# Reading a Helical Interface: A Minibinder on a Cyanobacterial Substrate-Binding Protein

## The arginine and its greasy surroundings

One arginine stands out on this site: a positive charge at the edge of a mostly hydrophobic surface, with three acidic binder residues gathered around it. The target is a peptide ABC transporter substrate-binding protein from Cyanophyceae, and the sequence shown may be only one domain of it.

Target sequence: MPEADWKRFRQVRESALERLCQRVLEECQAISADPSRSAYDRYLAIYELIHERDRDIANGFNNPRRSTAVIQLSILRSLDLVTPEEVAQFSPPIQAATTIGL

The binder is an 88-residue helical minibinder.

Starting binder sequence: KKKKKKKKKKERKRDRAMIMWFLNPQEDFARQLAEKDKHTEEVRELMKLLKEIREAFEGGNYEEALEIIQSEEFLELFAKLLKEAKKQ

In silico complex, binder last:
Amino acid sequence: MPEADWKRFRQVRESALERLCQRVLEECQAISADPSRSAYDRYLAIYELIHERDRDIANGFNNPRRSTAVIQLSILRSLDLVTPEEVAQFSPPIQAATTIGL
Amino acid sequence: KKKKKKKKKKERKRDRAMIMWFLNPQEDFARQLAEKDKHTEEVRELMKLLKEIREAFEGGNYEEALEIIQSEEFLELFAKLLKEAKKQ
């Protein structure tokens, strides 16, 4: 990944991680408040949700490298975690290459 | 020592999965373009690069595969062909 795009990826990654975590926390709150489920069912649903999202974090966010950043950005875009304004900050080749998961 | 080996094994497994996730759709795109007999020189170049990525990947050389994927040559060629495919 070109140096300028790598710098942008690192900035976007921080914002995207915050978005993911905020969405997960909101989902947990909704599950926790669901009056149609028992406490045990709500506990299990939250556990499964966190585990599923942890896999997304491992693939898209963990141990970012220049060599993996093109694929990692593609993953983040496929999860709808990157805004159109943030996408526009990347060079045109990076924007095109990272549409594969859309 | 033991923690470093375990982390390296986990990272390698992730790299394998992410390369495959990325590579499979790219190969499908290139094959579809080749079947339509459009942009044949650029399509041949893309297929050559994808073959090199696949060969490095199958040989376990994940850093080599990743270096080709992030290369200016690969990214610009893919962007050109994707843009031209959208003009239909």

The arginine is target Arg65, and binder Glu11, Asp15 and Glu63 all form salt bridges with it. Beside it, target Ile71 receives binder Met18, Trp21, Phe22 and Ile69. Binder helix 4 covers a second greasy area, around target Val70, Ala96 and Ala97. All structures here are predicted, and each effect rests on how a structure prediction model scores the interface, not on a measurement.

Each design below is compared with the parent sequence, the best one so far. Try guessing each outcome before reading it.

## The isoleucine contacts and the charged edge

The first design combines M18K, F22L and I69L. In the parent sequence, Met18 packs against target Thr68 and Ile71, Phe22 against Val70, Ile71 and Ile100, and Ile69 against Ile71. Computed binding goes down sharply, and the parent sequence stays. The model no longer places the binder with confidence, so there are no new contacts to read. Lysine's charge probably suits the greasy Ile71 region poorly.

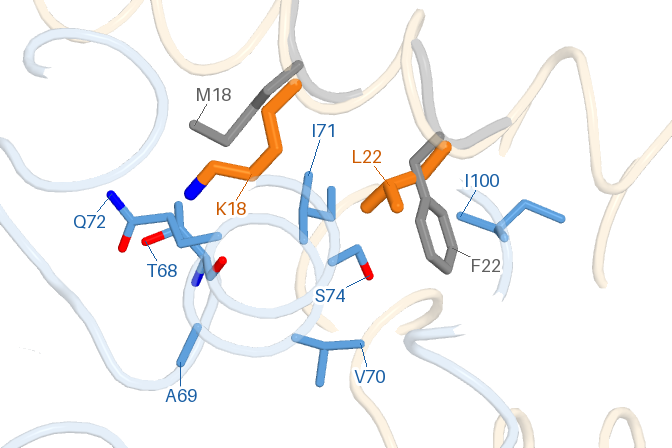
Close-up of M18K and F22L laid onto the parent's pose, old side chains gray, new ones orange, and target residues including Thr68, Val70, Ile71 and Ile100 blue. Only one of the repeated predictions is pictured each time, with dashes for its possible hydrogen bonds; the discussion ignores those that don't recur across predictions.

Next come D15N, L75F and F78L. Asp15 holds a salt bridge with target Arg65, Leu75 packs on Val70, and Phe78 lies on Ala96 and Ala97. This design is expected to be a much weaker binder, so none of its edits is kept. Phe75 gains Pro2, Pro93 and Ile94, but Leu78 keeps only Ala97, and Asn15 just grazes Thr68. Neutral asparagine cannot replace the salt bridge, a likely part of the loss.

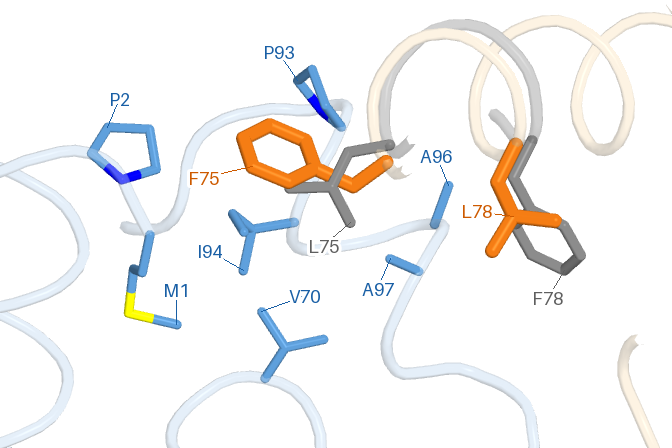
Close-up of L75F and F78L with target residues including Val70, Pro93, Ile94, Ala96 and Ala97.

Now consider R14Y, I19E and E63P. Arg14 packs on target Asn59 and hydrogen-bonds to the backbone of Asn62, though its charge sits close to the like charge of Arg65. Ile19 makes only slight contact with Ile71. Glu63 pairs with Arg65 and hydrogen-bonds to Ser67. The combination scores far below the parent sequence, which remains in place, and its pose is uncertain. Proline removes an acid that pairs with Arg65, which may contribute.

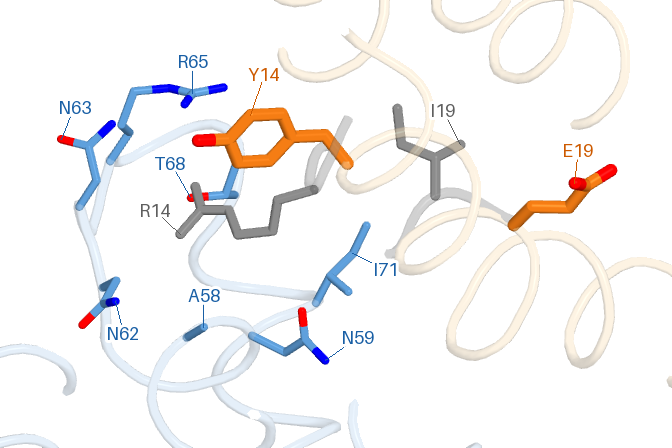
Close-up of R14Y and I19E laid onto the parent's pose, with target residues including Asn59, Asn62, Arg65 and Ile71.

## The third helix and its neighbors

The next design carries R14S, L66N and L75T. Arg14 has the contacts just described, Leu66 packs on target Ser67 and Thr68, and Leu75 packs on Val70. Together the edits are predicted to be very harmful, and the parent sequence is unchanged. Ser14 only brushes Ala58 and Asn59, while Thr75 shifts to Ala97. Asn66 actually adds Ile71 and a hydrogen bond to the backbone of Ser67. Serine is probably too short to replace arginine's contacts.

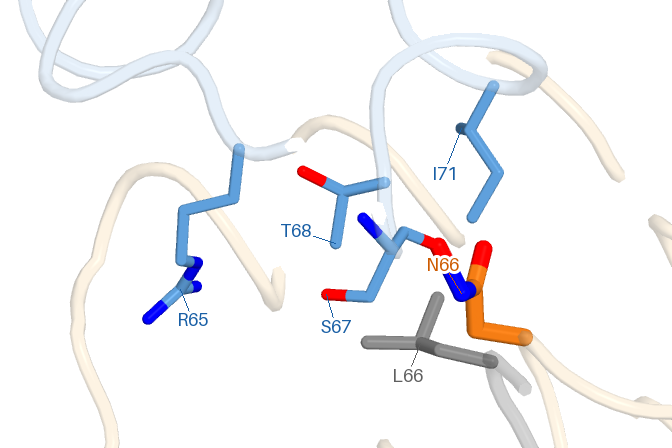
Close-up of L66N with target residues Arg65, Ser67, Thr68 and Ile71.

M18L, F22Y and Q32A follow. Met18 packs on target Thr68 and Ile71, Phe22 on Val70, Ile71 and Ile100, and Gln32 has no steady contact. This design is predicted to improve binding, so all three edits carry forward into the parent sequence. Leu18 adds Asn59; Tyr22 adds Ser74 and a hydrogen bond to the backbone of Ala97. Tyrosine plausibly helps by keeping phenylalanine's ring while adding a polar hydroxyl, but no variant separates its effect from Leu18's.

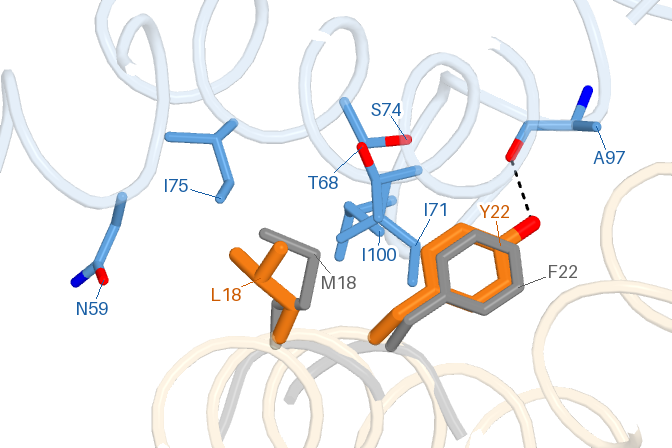
Close-up of F22Y and M18L with target residues including Asn59, Thr68, Ile71, Ser74, Ala97 and Ile100.

I19L, L66A and L75V are tried on that new parent sequence. Ile19 barely reaches target Ile71, Leu66 packs on Ser67 and Thr68, and Leu75 now rests on Ile94. Computed binding falls a long way, and the edits are dropped. Leu19 has no steady contact, Ala66 only skims Ser67, and Val75 trades Ile94 for Ala96 and Ala97. Alanine is likely too small to fill leucine's place at position 66.

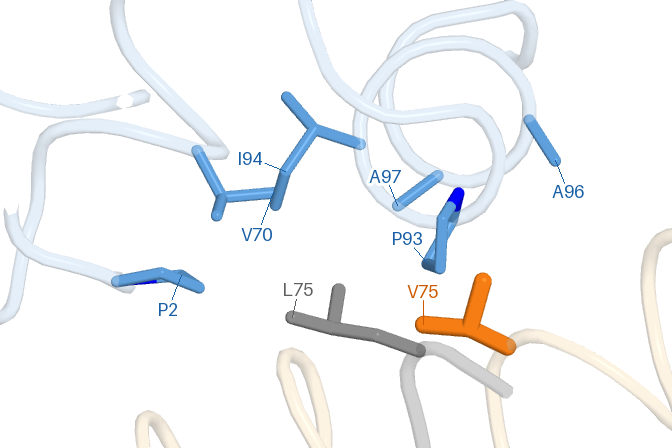
Close-up of L75V with target residues including Val70, Pro93, Ile94, Ala96 and Ala97.

Another design joins I19F, Q70K and L75A. Ile19 is still marginal, Gln70 hydrogen-bonds to the backbone of target Met1, and Leu75 packs on Ile94. It is expected to bind far more weakly than the parent sequence, which is retained. With no reliable pose, its contacts cannot be compared. Alanine offers less greasy surface than leucine, one possible factor.

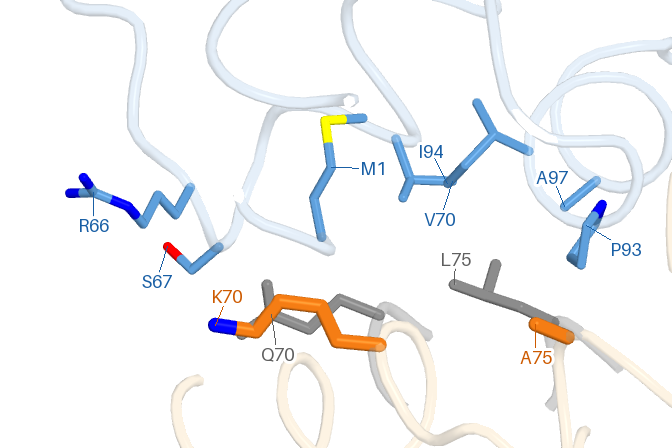
Close-up of L75A and Q70K laid onto the parent's pose, with target residues including Met1, Ser67, Val70 and Ile94.

R31K, G59A and Q70N make a gentler set. Arg31 and Gly59 have no steady target contact, while Gln70 has its hydrogen bond to the backbone of target Met1. The result is predicted to be harmless: the score is about level, and the parent sequence is left as it is. Asn70 keeps the Met1 bond and adds one to the backbone of Ser67. Glutamine and asparagine share the same polar amide, which probably explains the tolerance.

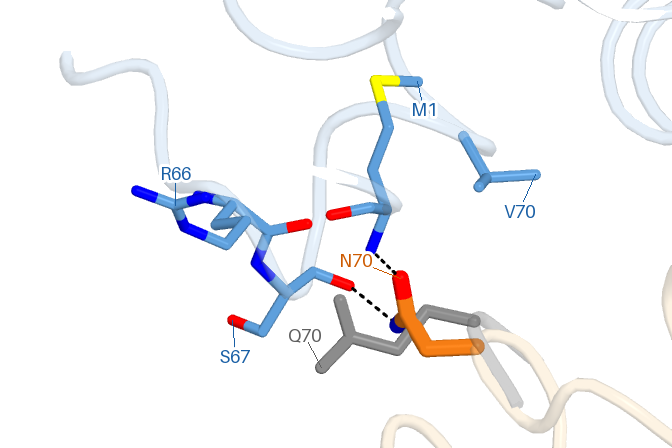
Close-up of Q70N with target residues Met1, Arg66, Ser67 and Val70.

## The first helix along the target

L18W, L66M and F78I come next. Leu18 touches target Asn59, Thr68 and Ile71, Leu66 packs on Ser67 and Thr68, and Phe78 lies on Ala96 and Ala97. The design scores below the parent sequence and is not adopted. Trp18 adds Gln72 and Ile75, Met66 keeps its contacts, and Ile78 swaps Ala97 for Ile100. Elsewhere, Arg14 loses hydrogen bonds to the backbone of Ala58 and Asn63, and Trp21 leaves Ile71. The bulk of Trp18 may disturb these neighbors.

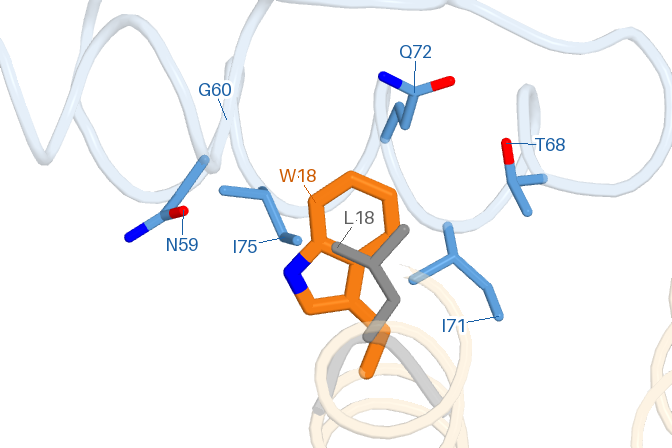
Close-up of L18W with target residues including Asn59, Thr68, Ile71, Gln72 and Ile75.

R14W, L18V and F29V are combined next. Arg14 now hydrogen-bonds to the backbone of target Ala58, Asn62 and Asn63, Leu18 packs as before, and Phe29 covers Gly101 and Leu102. Predicted binding is weaker, and the parent sequence stands. Trp14 keeps only the Ala58 backbone bond but gains Asn59, Thr68 and Gln72. Val29 holds both old contacts, whereas Val18 retains only Ile71, probably because valine is smaller than leucine.

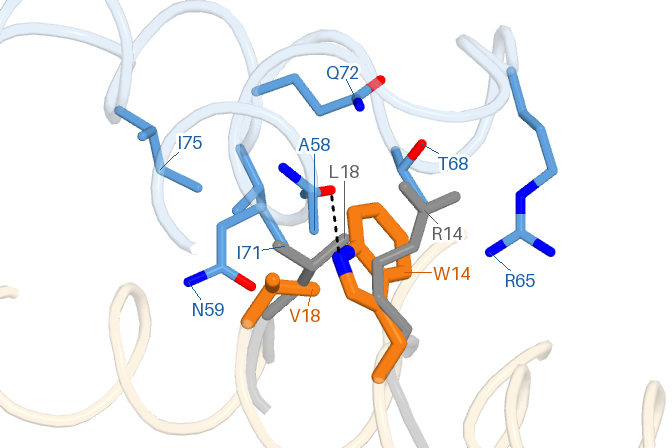
Close-up of R14W and L18V with target residues including Ala58, Asn59, Thr68, Ile71 and Gln72.

Consider L18W, W21Y and Y22N, three edits on one helix. Leu18 has its usual three partners; Trp21 packs on target Ile71, Ser74, Ile75, Ser78 and Ile100; Tyr22 packs on Val70, Ile71, Ser74 and Ile100 and hydrogen-bonds to the backbone of Ala97. The model predicts a severe loss of binding, and the parent sequence is kept. No trustworthy pose emerges. Small, polar asparagine cannot supply tyrosine's aromatic surface, a likely contributor.

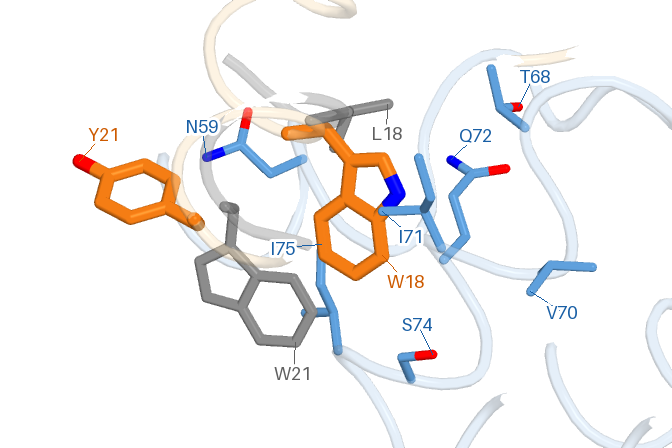
Close-up of L18W and W21Y laid onto the parent's pose, with target residues including Asn59, Thr68, Ile71, Ser74 and Ile75.

E11L, F29L and L66E return to the charged edge. Glu11 packs on target Arg65 and forms a salt bridge with it, Phe29 covers Gly101 and Leu102, and Leu66 packs on Ser67 and Thr68. The set is predicted to impair binding badly, and none of it is retained. Leu11 barely meets Arg65, and Leu29 keeps only Leu102. Glu66 gains a salt bridge with Arg65 and a hydrogen bond to Ser67, so its own contacts do not explain the drop. Losing the charge at position 11 may.

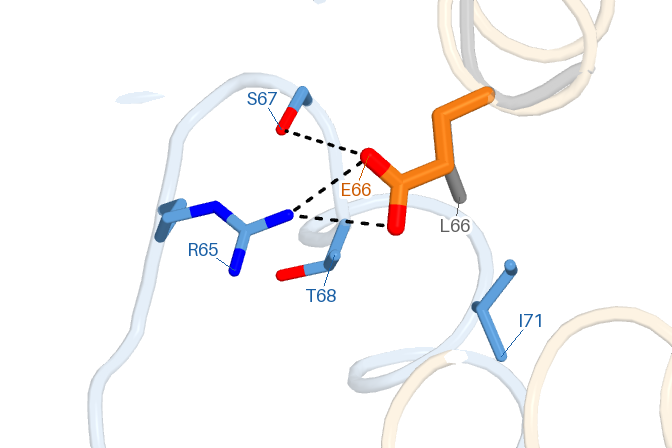
Close-up of L66E with target residues Arg65, Ser67, Thr68 and Ile71.

## The fourth helix and the far loop

F78W, K83E and K87A all fall on helix 4. Phe78 packs on target Ala96 and Ala97; Lys83 and Lys87 make no steady contact. Computed binding goes up, and all three edits join the parent sequence. Trp78 keeps both alanines and adds Leu102, while Gln26 gains Ile100 and a hydrogen bond to the backbone of Gly101. Tryptophan's larger aromatic surface is a plausible reason, though the two lysine edits are not tested apart from it.

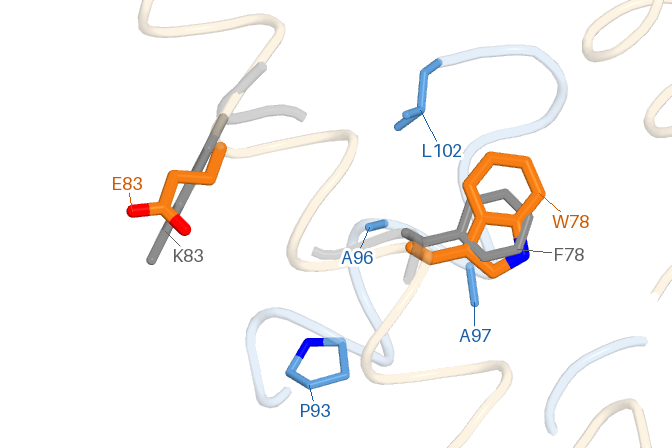
Close-up of F78W and K83E with target residues Pro93, Ala96, Ala97 and Leu102.

L18W, I69V and A79D are now placed on the updated parent sequence. Leu18 still packs on target Asn59, Thr68 and Ile71, Ile69 on Val70 and Ile71, and Ala79 on Pro93. This design is expected to be a far weaker binder, and the parent sequence is unaltered. The predicted arrangement is too unsure to interpret. A charged aspartate probably fits poorly where alanine meets a proline.

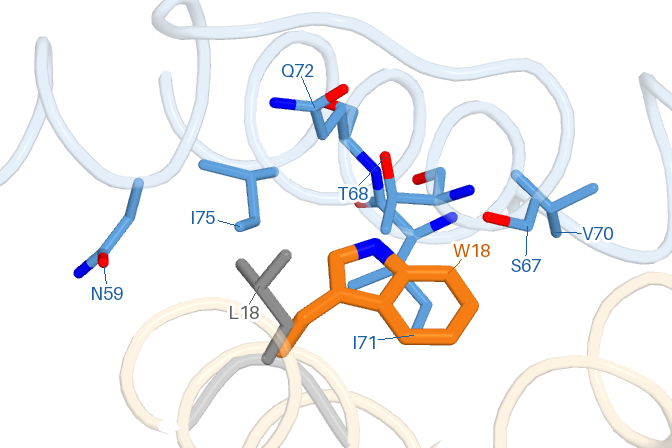
Close-up of L18W laid onto the parent's pose, with target residues including Asn59, Thr68, Ile71, Gln72 and Ile75.

Then come E11V, P25D and L82N. Glu11 pairs with target Arg65, Pro25 packs on Ile100, and Leu82 packs on Ala96 and Leu102. Together they score far below the parent sequence and are set aside. Again the model settles on no dependable pose. Polar groups at positions 25 and 82 likely sit badly against these hydrophobic partners.

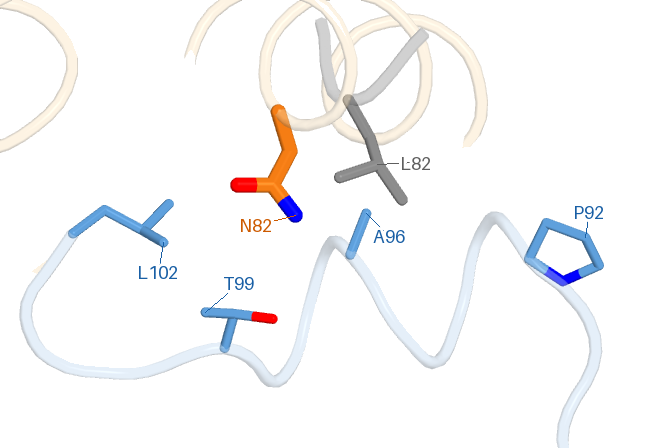
Close-up of L82N with target residues Pro92, Ala96, Thr99 and Leu102.

P25V, L75M and E76F add greasy side chains. Pro25 packs on target Ile100, Leu75 on Ile94, and Glu76 hardly meets Pro93. The design is predicted to be harmful, and the parent sequence survives intact. Val25 keeps Ile100, Met75 adds Pro93 and Ala97, and Phe76 packs on Pro93. Yet Arg14 loses its bond to the backbone of Ala58, and Gln26 leaves Ile100. These mixed changes do not clearly explain the result.

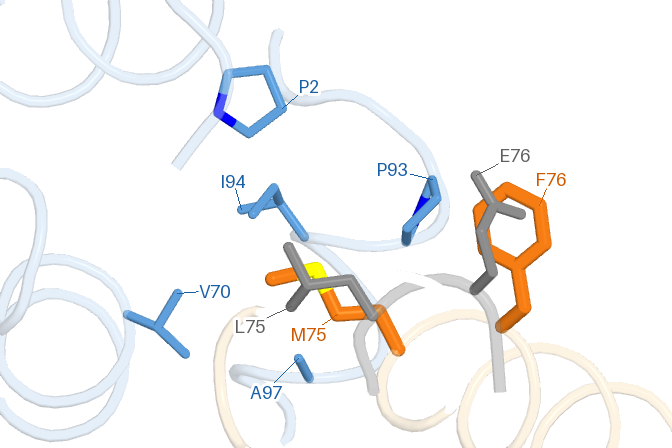
Close-up of L75M and E76F with target residues including Val70, Pro93, Ile94 and Ala97.

The best design overall therefore carries M18L, F22Y, Q32A, F78W, K83E and K87A, and is predicted to bind far better than the starting one.

Final binder sequence: KKKKKKKKKKERKRDRALIMWYLNPQEDFARALAEKDKHTEEVRELMKLLKEIREAFEGGNYEEALEIIQSEEFLELWAKLLEEAKAQ

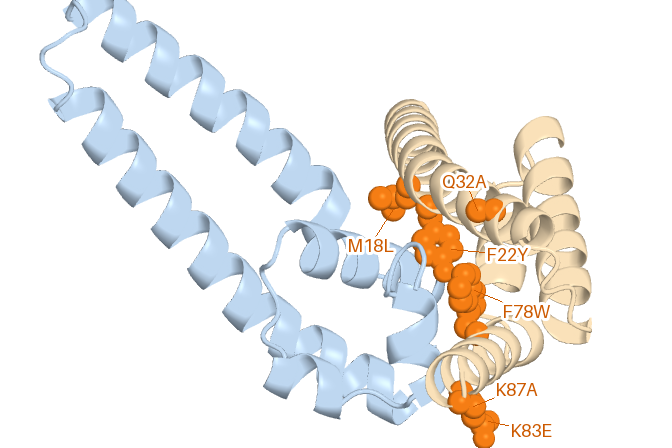
The whole final complex, target pale blue and binder pale orange, with side chains that differ from the start shown as orange spheres.

## What this target wants from a binder

The predictions favor a greasy, well-fitted first helix. Position 18 faces target Ile71 and seems to want leucine: lysine, valine and tryptophan appear only in designs that lose, though always with other edits. Position 22 favors tyrosine, an aromatic ring with a polar group, and Trp21 is best left alone.

Near target Arg65, the predictions favor keeping the acids at 11, 15 and 63. Arg14 also looks worth keeping, despite its like charge, since serine, tyrosine and tryptophan all accompany losses.

On helix 3, leucine at 66 and isoleucine at 69 are the safer choices. Position 70 needs a polar amide; glutamine and asparagine score alike.

On helix 4, tryptophan at 78 suits the surface of Ala96, Ala97 and Leu102, and leucine fits at 75 and 82. Avoid charged or polar groups where the binder meets Ile100, Pro93 or Leu102. Extra contacts alone are a poor guide, because several designs gain them and still score lower. Most edits are tested in groups, so these remain leanings, not proofs.